# Fitting a minibinder to UPF0235 protein EU538_03895

How can a pair of helices grip a surface where hydrophobic strands lie beside charged loops? Nonpolar groups gain from being covered, while polar groups need new partners for the water they lose. That is the problem posed by this site on UPF0235 protein EU538_03895, from a Thorarchaeota archaeon.

Target sequence: MIDEAIWKGDAGTFVRVVVKTQSREEELIAGVLPRFVEINLHSPARKGKANKELLKRFSDVVGCMMSEIAIASGHKSPEKILLIAGRDAEEIREILLENV

Starting minibinder, 67 residues: SEENADLAESAGKVLIRMAQAASEIRRAIEENPGADPGLRARLRDFADRMRVPIKELHAIVRELNLQ

Modelled complex:
């Protein structure tokens, strides 16, 4: 399995994130580490609220449409893999670093 | 729902594996430039065609994410 935080696949760019729910931090991106991107979410982990917040705010930060992003893995886990259709991994990395 | 999240997880795992498989085919082509050019082209075409069902599965997982 790939152990990078951000990598290009045939379907688009994958991002491994680790989320903290119920965070007071306003900034979505807490850090870009070699193996994962740290994410702050305000929502609790219950009823899919954190997942919906993640998809909306992450798509806003990277500038993609909601139709282009999905949680591919980790729906019930703080560690998740996102798939952003059609984007370049270096482009995504630069955007995330600019928004830390 | 809980069941939608479980289905999304199962379908998402397949999506990741399909995307990985397509990428592995492309890497194999690049790593073997001396292989038969016609068969290398057919493998590339096969990987290209895999994008259709991968896009469909990505959309389904996304819709499940939103339930």
């Amino acid at each position: 399995m790939i152990d990078e935080a951000i990598w290009k696949g045939d379907a688009g760019t994958f991002v491994r994130v680790v989320v903290k729910t119920q965070s007071r931090e306003e900034e979505l991106i807490a850090g870009v580490l070699p193996r994962f991107v740290e994410i702050n979410l305000h929502s609790p982990a219950r009823k899919g609220k954190a997942n919906k917040e993640l998809l909306k705010r992450f798509s806003d930060v990277v500038g993609c449409m909601m139709s282009e992003i999905a949680i591919a893995s980790g729906h019930k886990s703080p560690e998740k893999i996102l798939l952003i259709a059609g984007r370049d991994a270096e482009e995504i990395r630069e955007i995330l670093l600019e928004n830390v | 729902s809980e069941e939608n999240a479980d289905l999304a997880e199962s379908a998402g795992k397949v999506l990741i594996r399909m995307a990985q498989a397509a990428s592995e085919i492309r890497r194999a082509i690049e790593e073997n430039p001396g292989a038969d050019p016609g068969l290398r082209a057919r493998l590339r075409d096969f990987a290209d065609r895999m994008r259709v069902p991968i896009k469909e599965l990505h959309a389904i997982v996304r819709e499940l994410n939103l339930q």

Every structure and binding effect here is computed rather than measured. Each variant makes substitutions in the binder, starting from the best design so far, and only improvements carry forward.

## 1. Ala5Asn and Val61Phe

Problem: Is the variant with Ala5Asn and Val61Phe predicted to bind less well than the starting design?

Solution: Yes, its predicted binding is far weaker. Ala5 originally grazes target His75 and Lys76, and Val61 grazes the target strand around Ile71. The variant cannot be placed reliably. A phenyl ring may crowd that strand, but either substitution could be responsible.

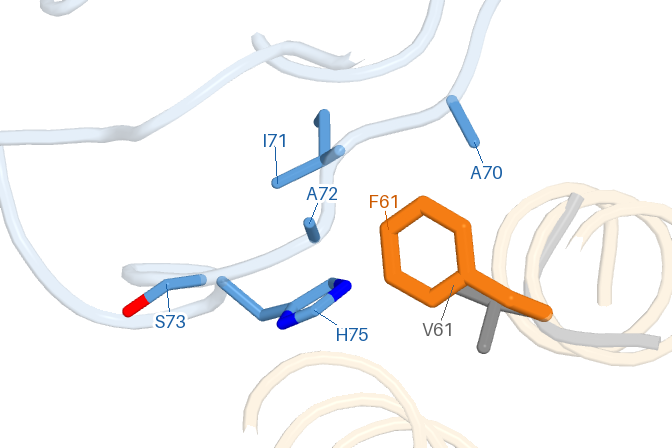
Val61Phe overlaid on the earlier pose near target Ala70, Ile71 and Ala72, with the old side chain gray, the new one orange and target residues blue. These views use one predicted model apiece and draw its polar contacts as dashes; the text follows the consensus of the predictions, so the two can differ.

## 2. Glu2Asp and Glu9Asp

Problem: Do Glu2Asp and Glu9Asp enhance predicted affinity?

Solution: No, they diminish it. Both keep their charge but lose a methylene. Position 2 gives up its salt bridge to target Lys76, while position 9 keeps its hydrogen bonds to target Gly74 and His75 but loses Ser73. Shorter reach at either position could explain the decline.

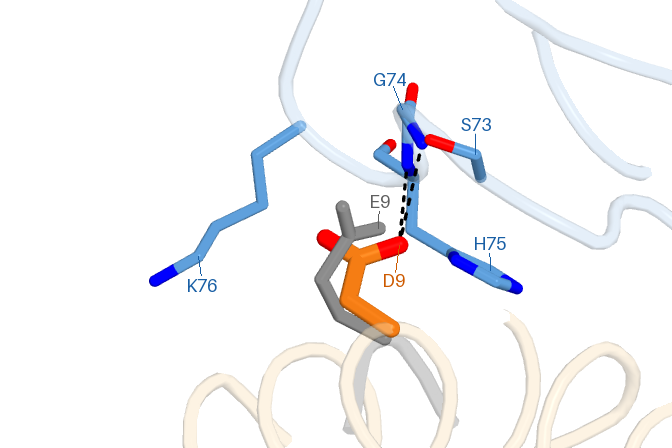
Glu9Asp beside target Ser73, Gly74 and His75.

## 3. Lys55Ala

Problem: Can Lys55Ala be regarded as beneficial for engaging the target?

Solution: No, it is predicted to be inconsequential. Neither side chain makes lasting contact with the target from this spot on the binder's second helix. The starting design stays.

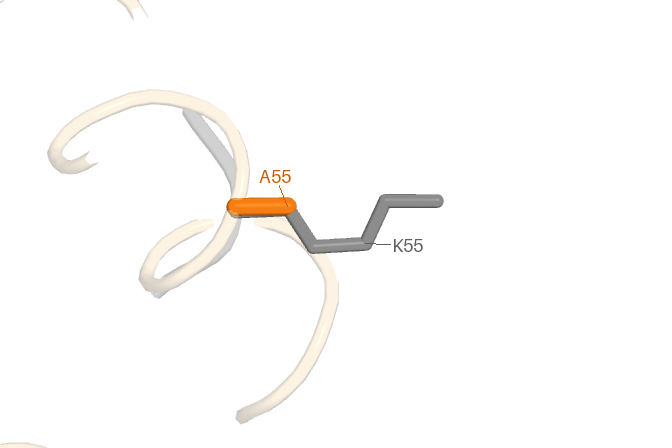
Lys55Ala, with no target residue close enough to draw.

## 4. Ala5Met and Ala19Val

Problem: Do Ala5Met and Ala19Val leave the target bound more firmly?

Solution: Yes, more firmly in the prediction. On the first helix, Met5 rests against target Lys76, which alanine only brushed. Val19 keeps alanine's contact with target Phe14 and adds Gly9 and Asp10. The larger side chains plausibly fill spare space, outweighing packing lost by binder Arg51 and Ile54. Neither can be credited alone, and both carry forward.

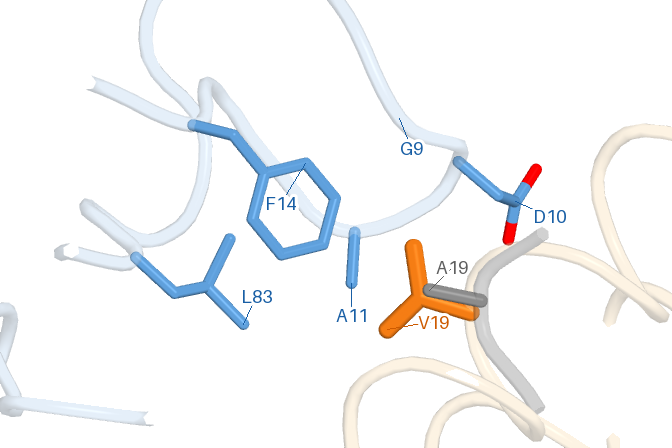
Ala19Val near target Gly9, Asp10 and Phe14.

## 5. Asn65Phe

Problem: What's the verdict on Asn65Phe?

Solution: Unfavorable, with far weaker predicted binding. On the second helix, Asn65 hydrogen-bonds to target His75 and the Ile71 backbone. Phenylalanine touches target Asn51, Lys52, Leu55 and His75, but its ring cannot form those bonds, and packing apparently fails to compensate.

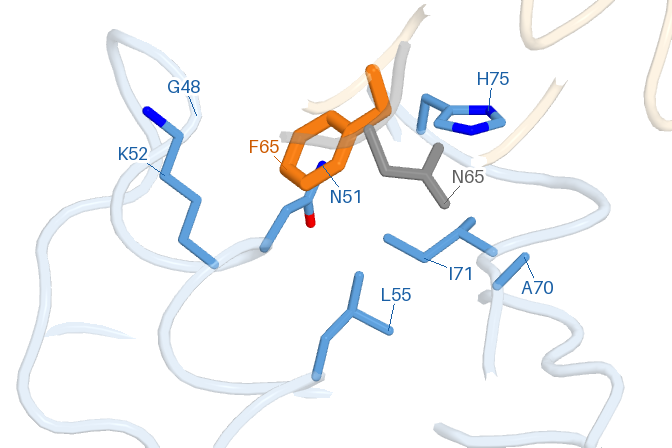
Asn65Phe among target Asn51, Lys52, Leu55, Ile71 and His75.

## 6. Gln67Trp

Problem: Is this a worse binder after Gln67Trp?

Solution: Yes, it is predicted to bind worse. Gln67, the binder's last residue, hydrogen-bonds through its backbone to target Lys52, whereas tryptophan finds no persistent partner. Since the backbone atoms are unchanged, the bulky ring may act by shifting the tail.

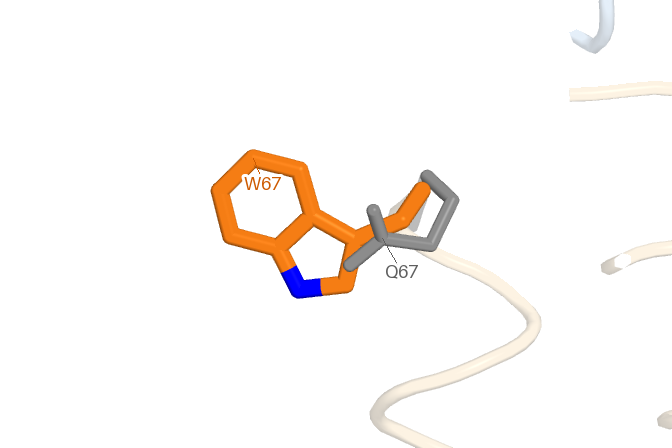
Gln67Trp, with no target residue within drawing range.

## 7. Ile16Val and Gln67Asp

Problem: Would one expect Ile16Val with Gln67Asp to bind less well than the best design so far?

Solution: Yes, much weaker binding is expected. Ile16 lies against target Phe14 and Ala72, which the shorter valine scarcely reaches. Asp67 loses the tail's bond to target Lys52, and binder Glu9 loses its bond to target Ser73. Poorer hydrophobic packing and a looser tail may both contribute.

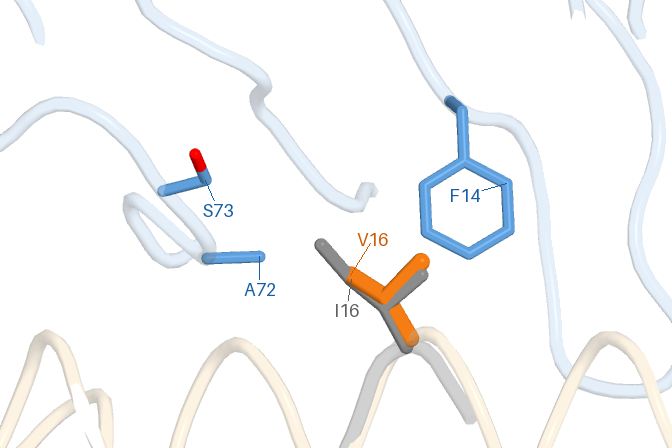
Ile16Val facing target Phe14 and Ala72.

## 8. Arg62Asn

Problem: Does the Arg62Asn variant show enhanced affinity in the prediction?

Solution: Yes, predicted affinity is enhanced, and Asn62 carries forward. Arginine simply leans on target Ser67. Asparagine keeps that contact and hydrogen-bonds to the target backbone at Met66 and Ile69.

The compact amide seems to seat the second helix better: binder His58 gains a bond to the target's Glu68 backbone, while binder Val61 and Leu66 settle against target Ala70 and Leu55, respectively. The gain comes despite binder Glu9 losing its bond to target Ser73.

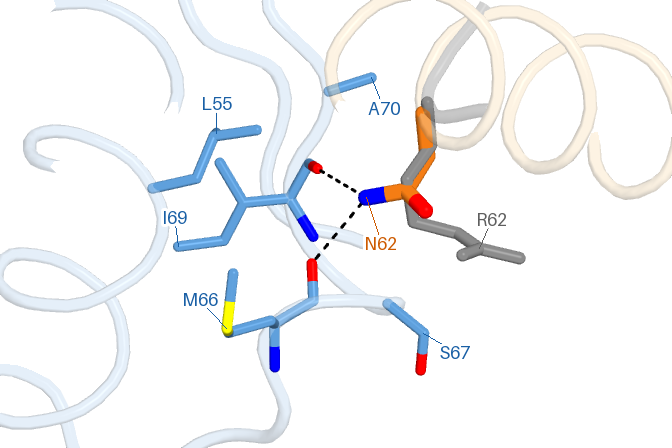
Arg62Asn beside target Met66, Ser67 and Ile69.

## 9. Met5Asn and Arg51Thr

Problem: Can Met5Asn with Arg51Thr be considered beneficial?

Solution: No, the pair is predicted to be detrimental. Position 5 trades target Lys76 for His75, and the short, neutral Thr51 cannot keep arginine's salt bridge to target Asp10. Losing that charge pair is a plausible cost, though the two effects cannot be separated.

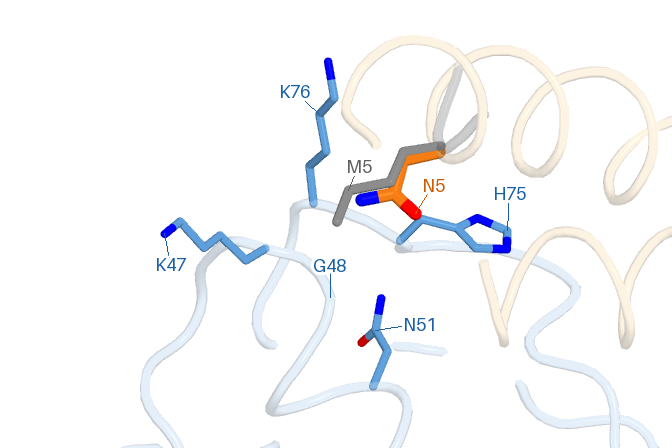
Met5Asn near target His75 and Lys76.

## 10. Glu9Met

Problem: Does Glu9Met give a firmer hold on the target?

Solution: No, the predicted hold is far weaker. From the first helix, Glu9 hydrogen-bonds to the target backbone at Gly74 and His75 and to the His75 side chain. With methionine, no dependable binding arrangement emerges. Similar length is apparently no substitute for carboxylate oxygens.

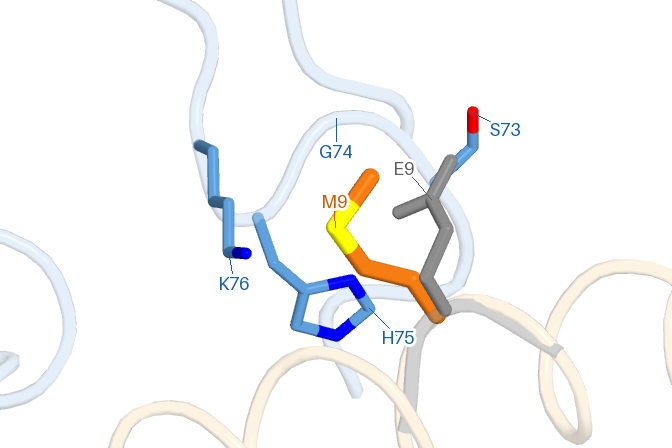
Glu9Met overlaid on the earlier pose beside target Ser73, Gly74 and His75.

## 11. Glu9Gln

Problem: What's the verdict on Glu9Gln?

Solution: Unfavorable, with much weaker computed binding. Glutamine has nearly glutamate's shape and still touches target His75, but the hydrogen bonds to that loop vanish. Replacing one oxygen with NH2 removes the charge and turns an acceptor into a donor, so the result suggests that the loop needs a carboxylate.

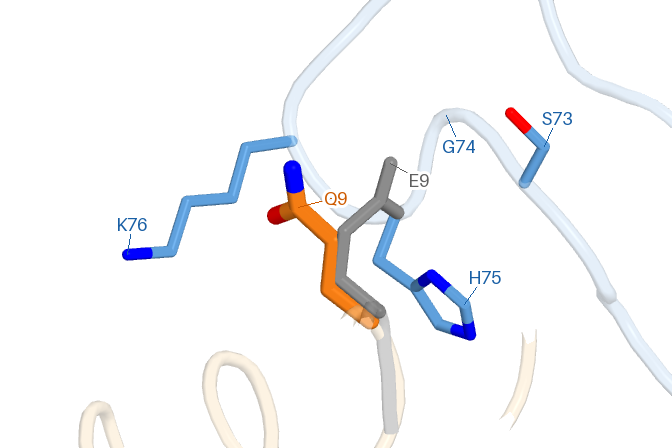
Glu9Gln near target Ser73, Gly74 and His75.

## 12. Asn65Ile

Problem: Does Asn65Ile make this a worse binder?

Solution: Yes, modelled binding is worse. Isoleucine contacts target Leu55 and His75 but forfeits asparagine's hydrogen bonds to His75 and the Ile71 backbone. As with phenylalanine, the likely cost is leaving polar groups without partners.

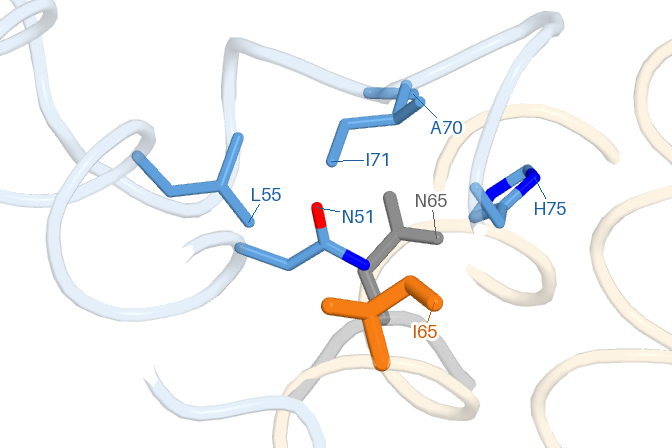
Asn65Ile among target Leu55, Ile71 and His75.

## 13. Ala8Thr

Problem: Is the Ala8Thr variant predicted to bind less well than the best design so far?

Solution: No, its predicted binding is comparable, so Ala8 stays. Either side chain rests on target His75. Binder Glu9 regains its bond to target Ser73 and binder Arg51 meets target Ala11, without evident benefit.

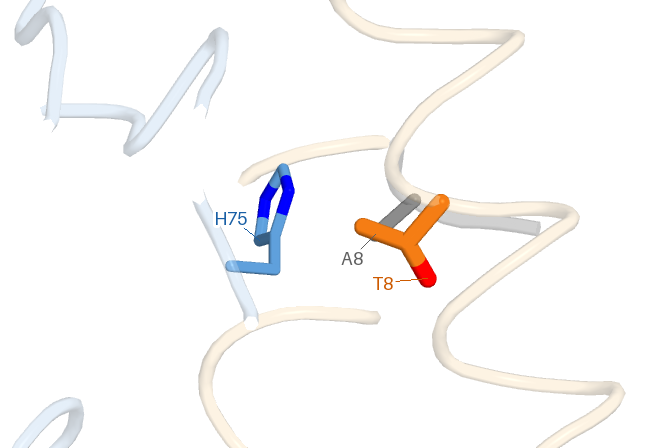
Ala8Thr beside target His75.

## 14. His58Tyr

Problem: Does His58Tyr enhance computed affinity over the best design so far?

Solution: No, predicted affinity is greatly diminished. His58 spans two target strands, hydrogen-bonding to the backbones of Glu68 and Leu83. Tyrosine keeps the packing and adds target Ala85, but bonds to the neighboring Glu68 and Ile69 and no longer to Leu83. The longer side chain may be unable to form histidine's bridge.

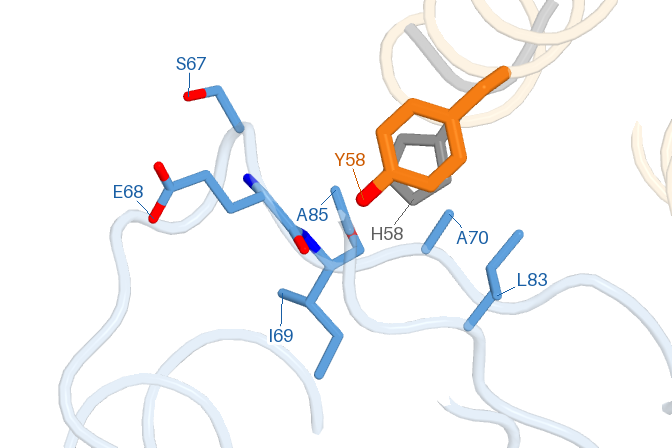
His58Tyr against target Glu68, Ile69, Leu83 and Ala85.

## 15. Ile54Tyr

Problem: Can Ile54Tyr be regarded as beneficial for engagement?

Solution: Yes, it is predicted to be beneficial, and it carries forward. From the second helix, Ile54 only skims target Ala11. Tyrosine lies against target Asp10 and hydrogen-bonds to it and to the Ala11 backbone. Its reach and hydroxyl probably suit this polar loop. Nearby, binder Arg51 gains packing against target Ala11, while binder Arg26 loses packing against Asp10.

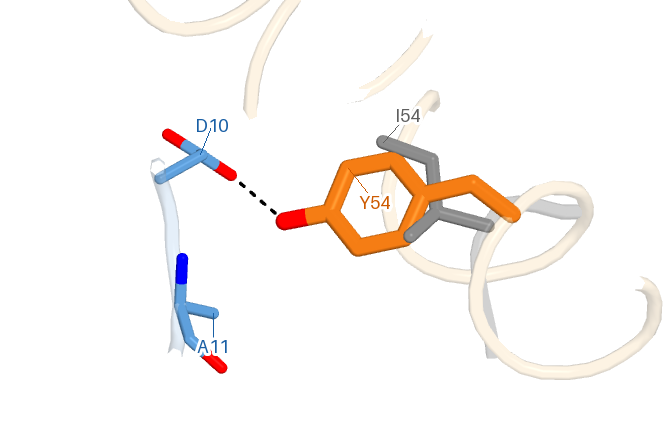
Ile54Tyr beside target Asp10 and Ala11.

## 16. His58Arg

Problem: Does His58Arg leave the target bound more firmly?

Solution: No, far less firmly in the model. Arginine bonds to the target's Ser67 backbone in place of Glu68 and Leu83, and retains packing only with Ala70. Binder Arg51 and Tyr54 also lose bonds to the target backbone. Like tyrosine, arginine seems too long to bridge the strands.

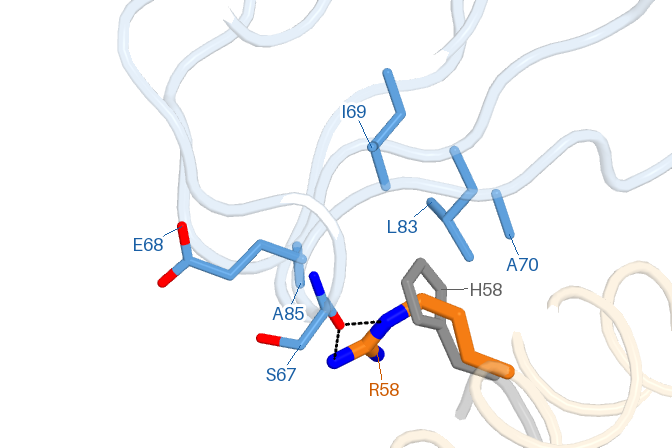
His58Arg near target Ser67, Glu68, Ala70 and Leu83.

## 17. Val19Arg

Problem: What's the verdict on Val19Arg?

Solution: Unfavorable, with far weaker predicted binding. Val19 nestles among target Gly9, Asp10 and Phe14, whereas the arginine variant yields no trustworthy placement. Although Asp10 offers an opposite charge, the space is probably too tight for so long a side chain.

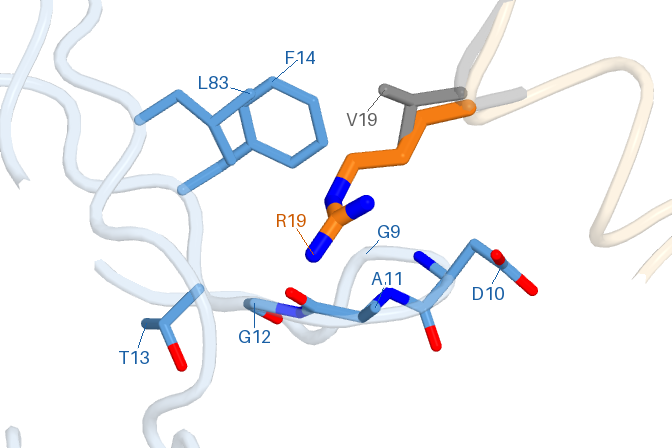
Val19Arg overlaid on the earlier pose near target Gly9, Asp10 and Phe14.

## 18. Glu9Trp

Problem: Is the binder worse after Glu9Trp?

Solution: Yes, it is predicted to bind far worse. Its position on the target becomes uncertain, so no new contacts can be read. The indole replaces the carboxylate that bonds to target Gly74 and His75, a loss that probably also explains the methionine and glutamine results.

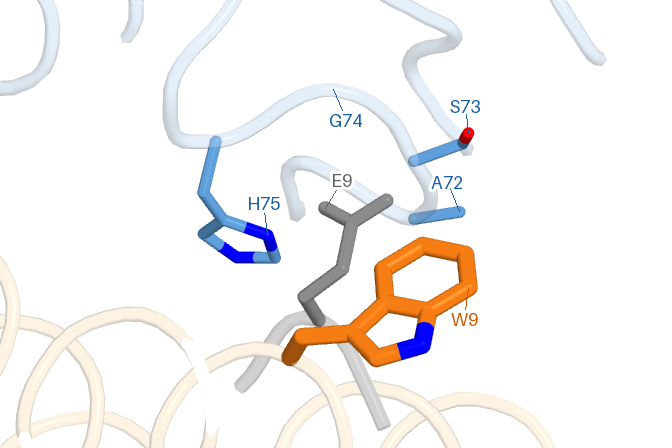
Glu9Trp beside target Ser73, Gly74 and His75.

## 19. Asn62Lys

Problem: Would one expect Asn62Lys to bind less well than the best design so far?

Solution: Yes, far weaker binding is expected. Like the original arginine, lysine touches target Ser67 without bonding to the Met66 and Ile69 backbone. The contacts that binder His58, Val61 and Leu66 gained with Asn62 disappear too, supporting the idea that the short amide seats this helix.

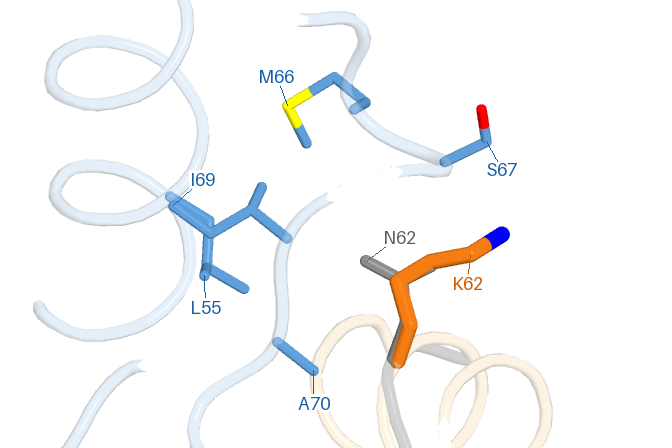
Asn62Lys near target Met66, Ser67 and Ile69.

## The best design

The overall best is variant 15, which combines Ala5Met, Ala19Val, Ile54Tyr and Arg62Asn. It is predicted to bind far better than the start, with a confidently modelled interface.

Final sequence: SEENMDLAESAGKVLIRMVQAASEIRRAIEENPGADPGLRARLRDFADRMRVPYKELHAIVNELNLQ

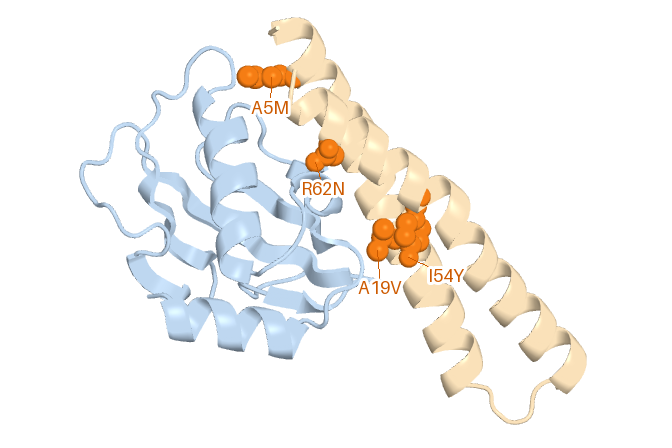
The final complex, with the target pale blue, the binder pale orange and side chains that differ from the start as orange spheres.

## What this target wants

The predictions favor polar side chains that fit the target's backbone. On the binder, that means glutamate at 9 for the target's Gly74 and His75 loop, histidine at 58 to bridge Glu68 and Leu83, asparagine at 62 for Met66 and Ile69, and asparagine at 65 for Ile71.

Around target Asp10, they favor tyrosine at binder position 54, alongside salt bridges from binder Arg26 and Arg51. The best design also sets Val19 against target Phe14, Ile16 against target Ala72, and Glu2, Met5 and Asp6 around target Lys76, though their individual contributions are less certain. Binder positions 8 and 55 tolerate the substitutions tried.

The predictions argue against removing the carboxylate at binder position 9, placing long cationic side chains at 19, 58 or 62, and using tyrosine at 58, hydrophobic residues at 65 or tryptophan at 67. Added bulk appears useful where it fills a gap, and costly where it sacrifices a well-placed hydrogen bond to the target's backbone.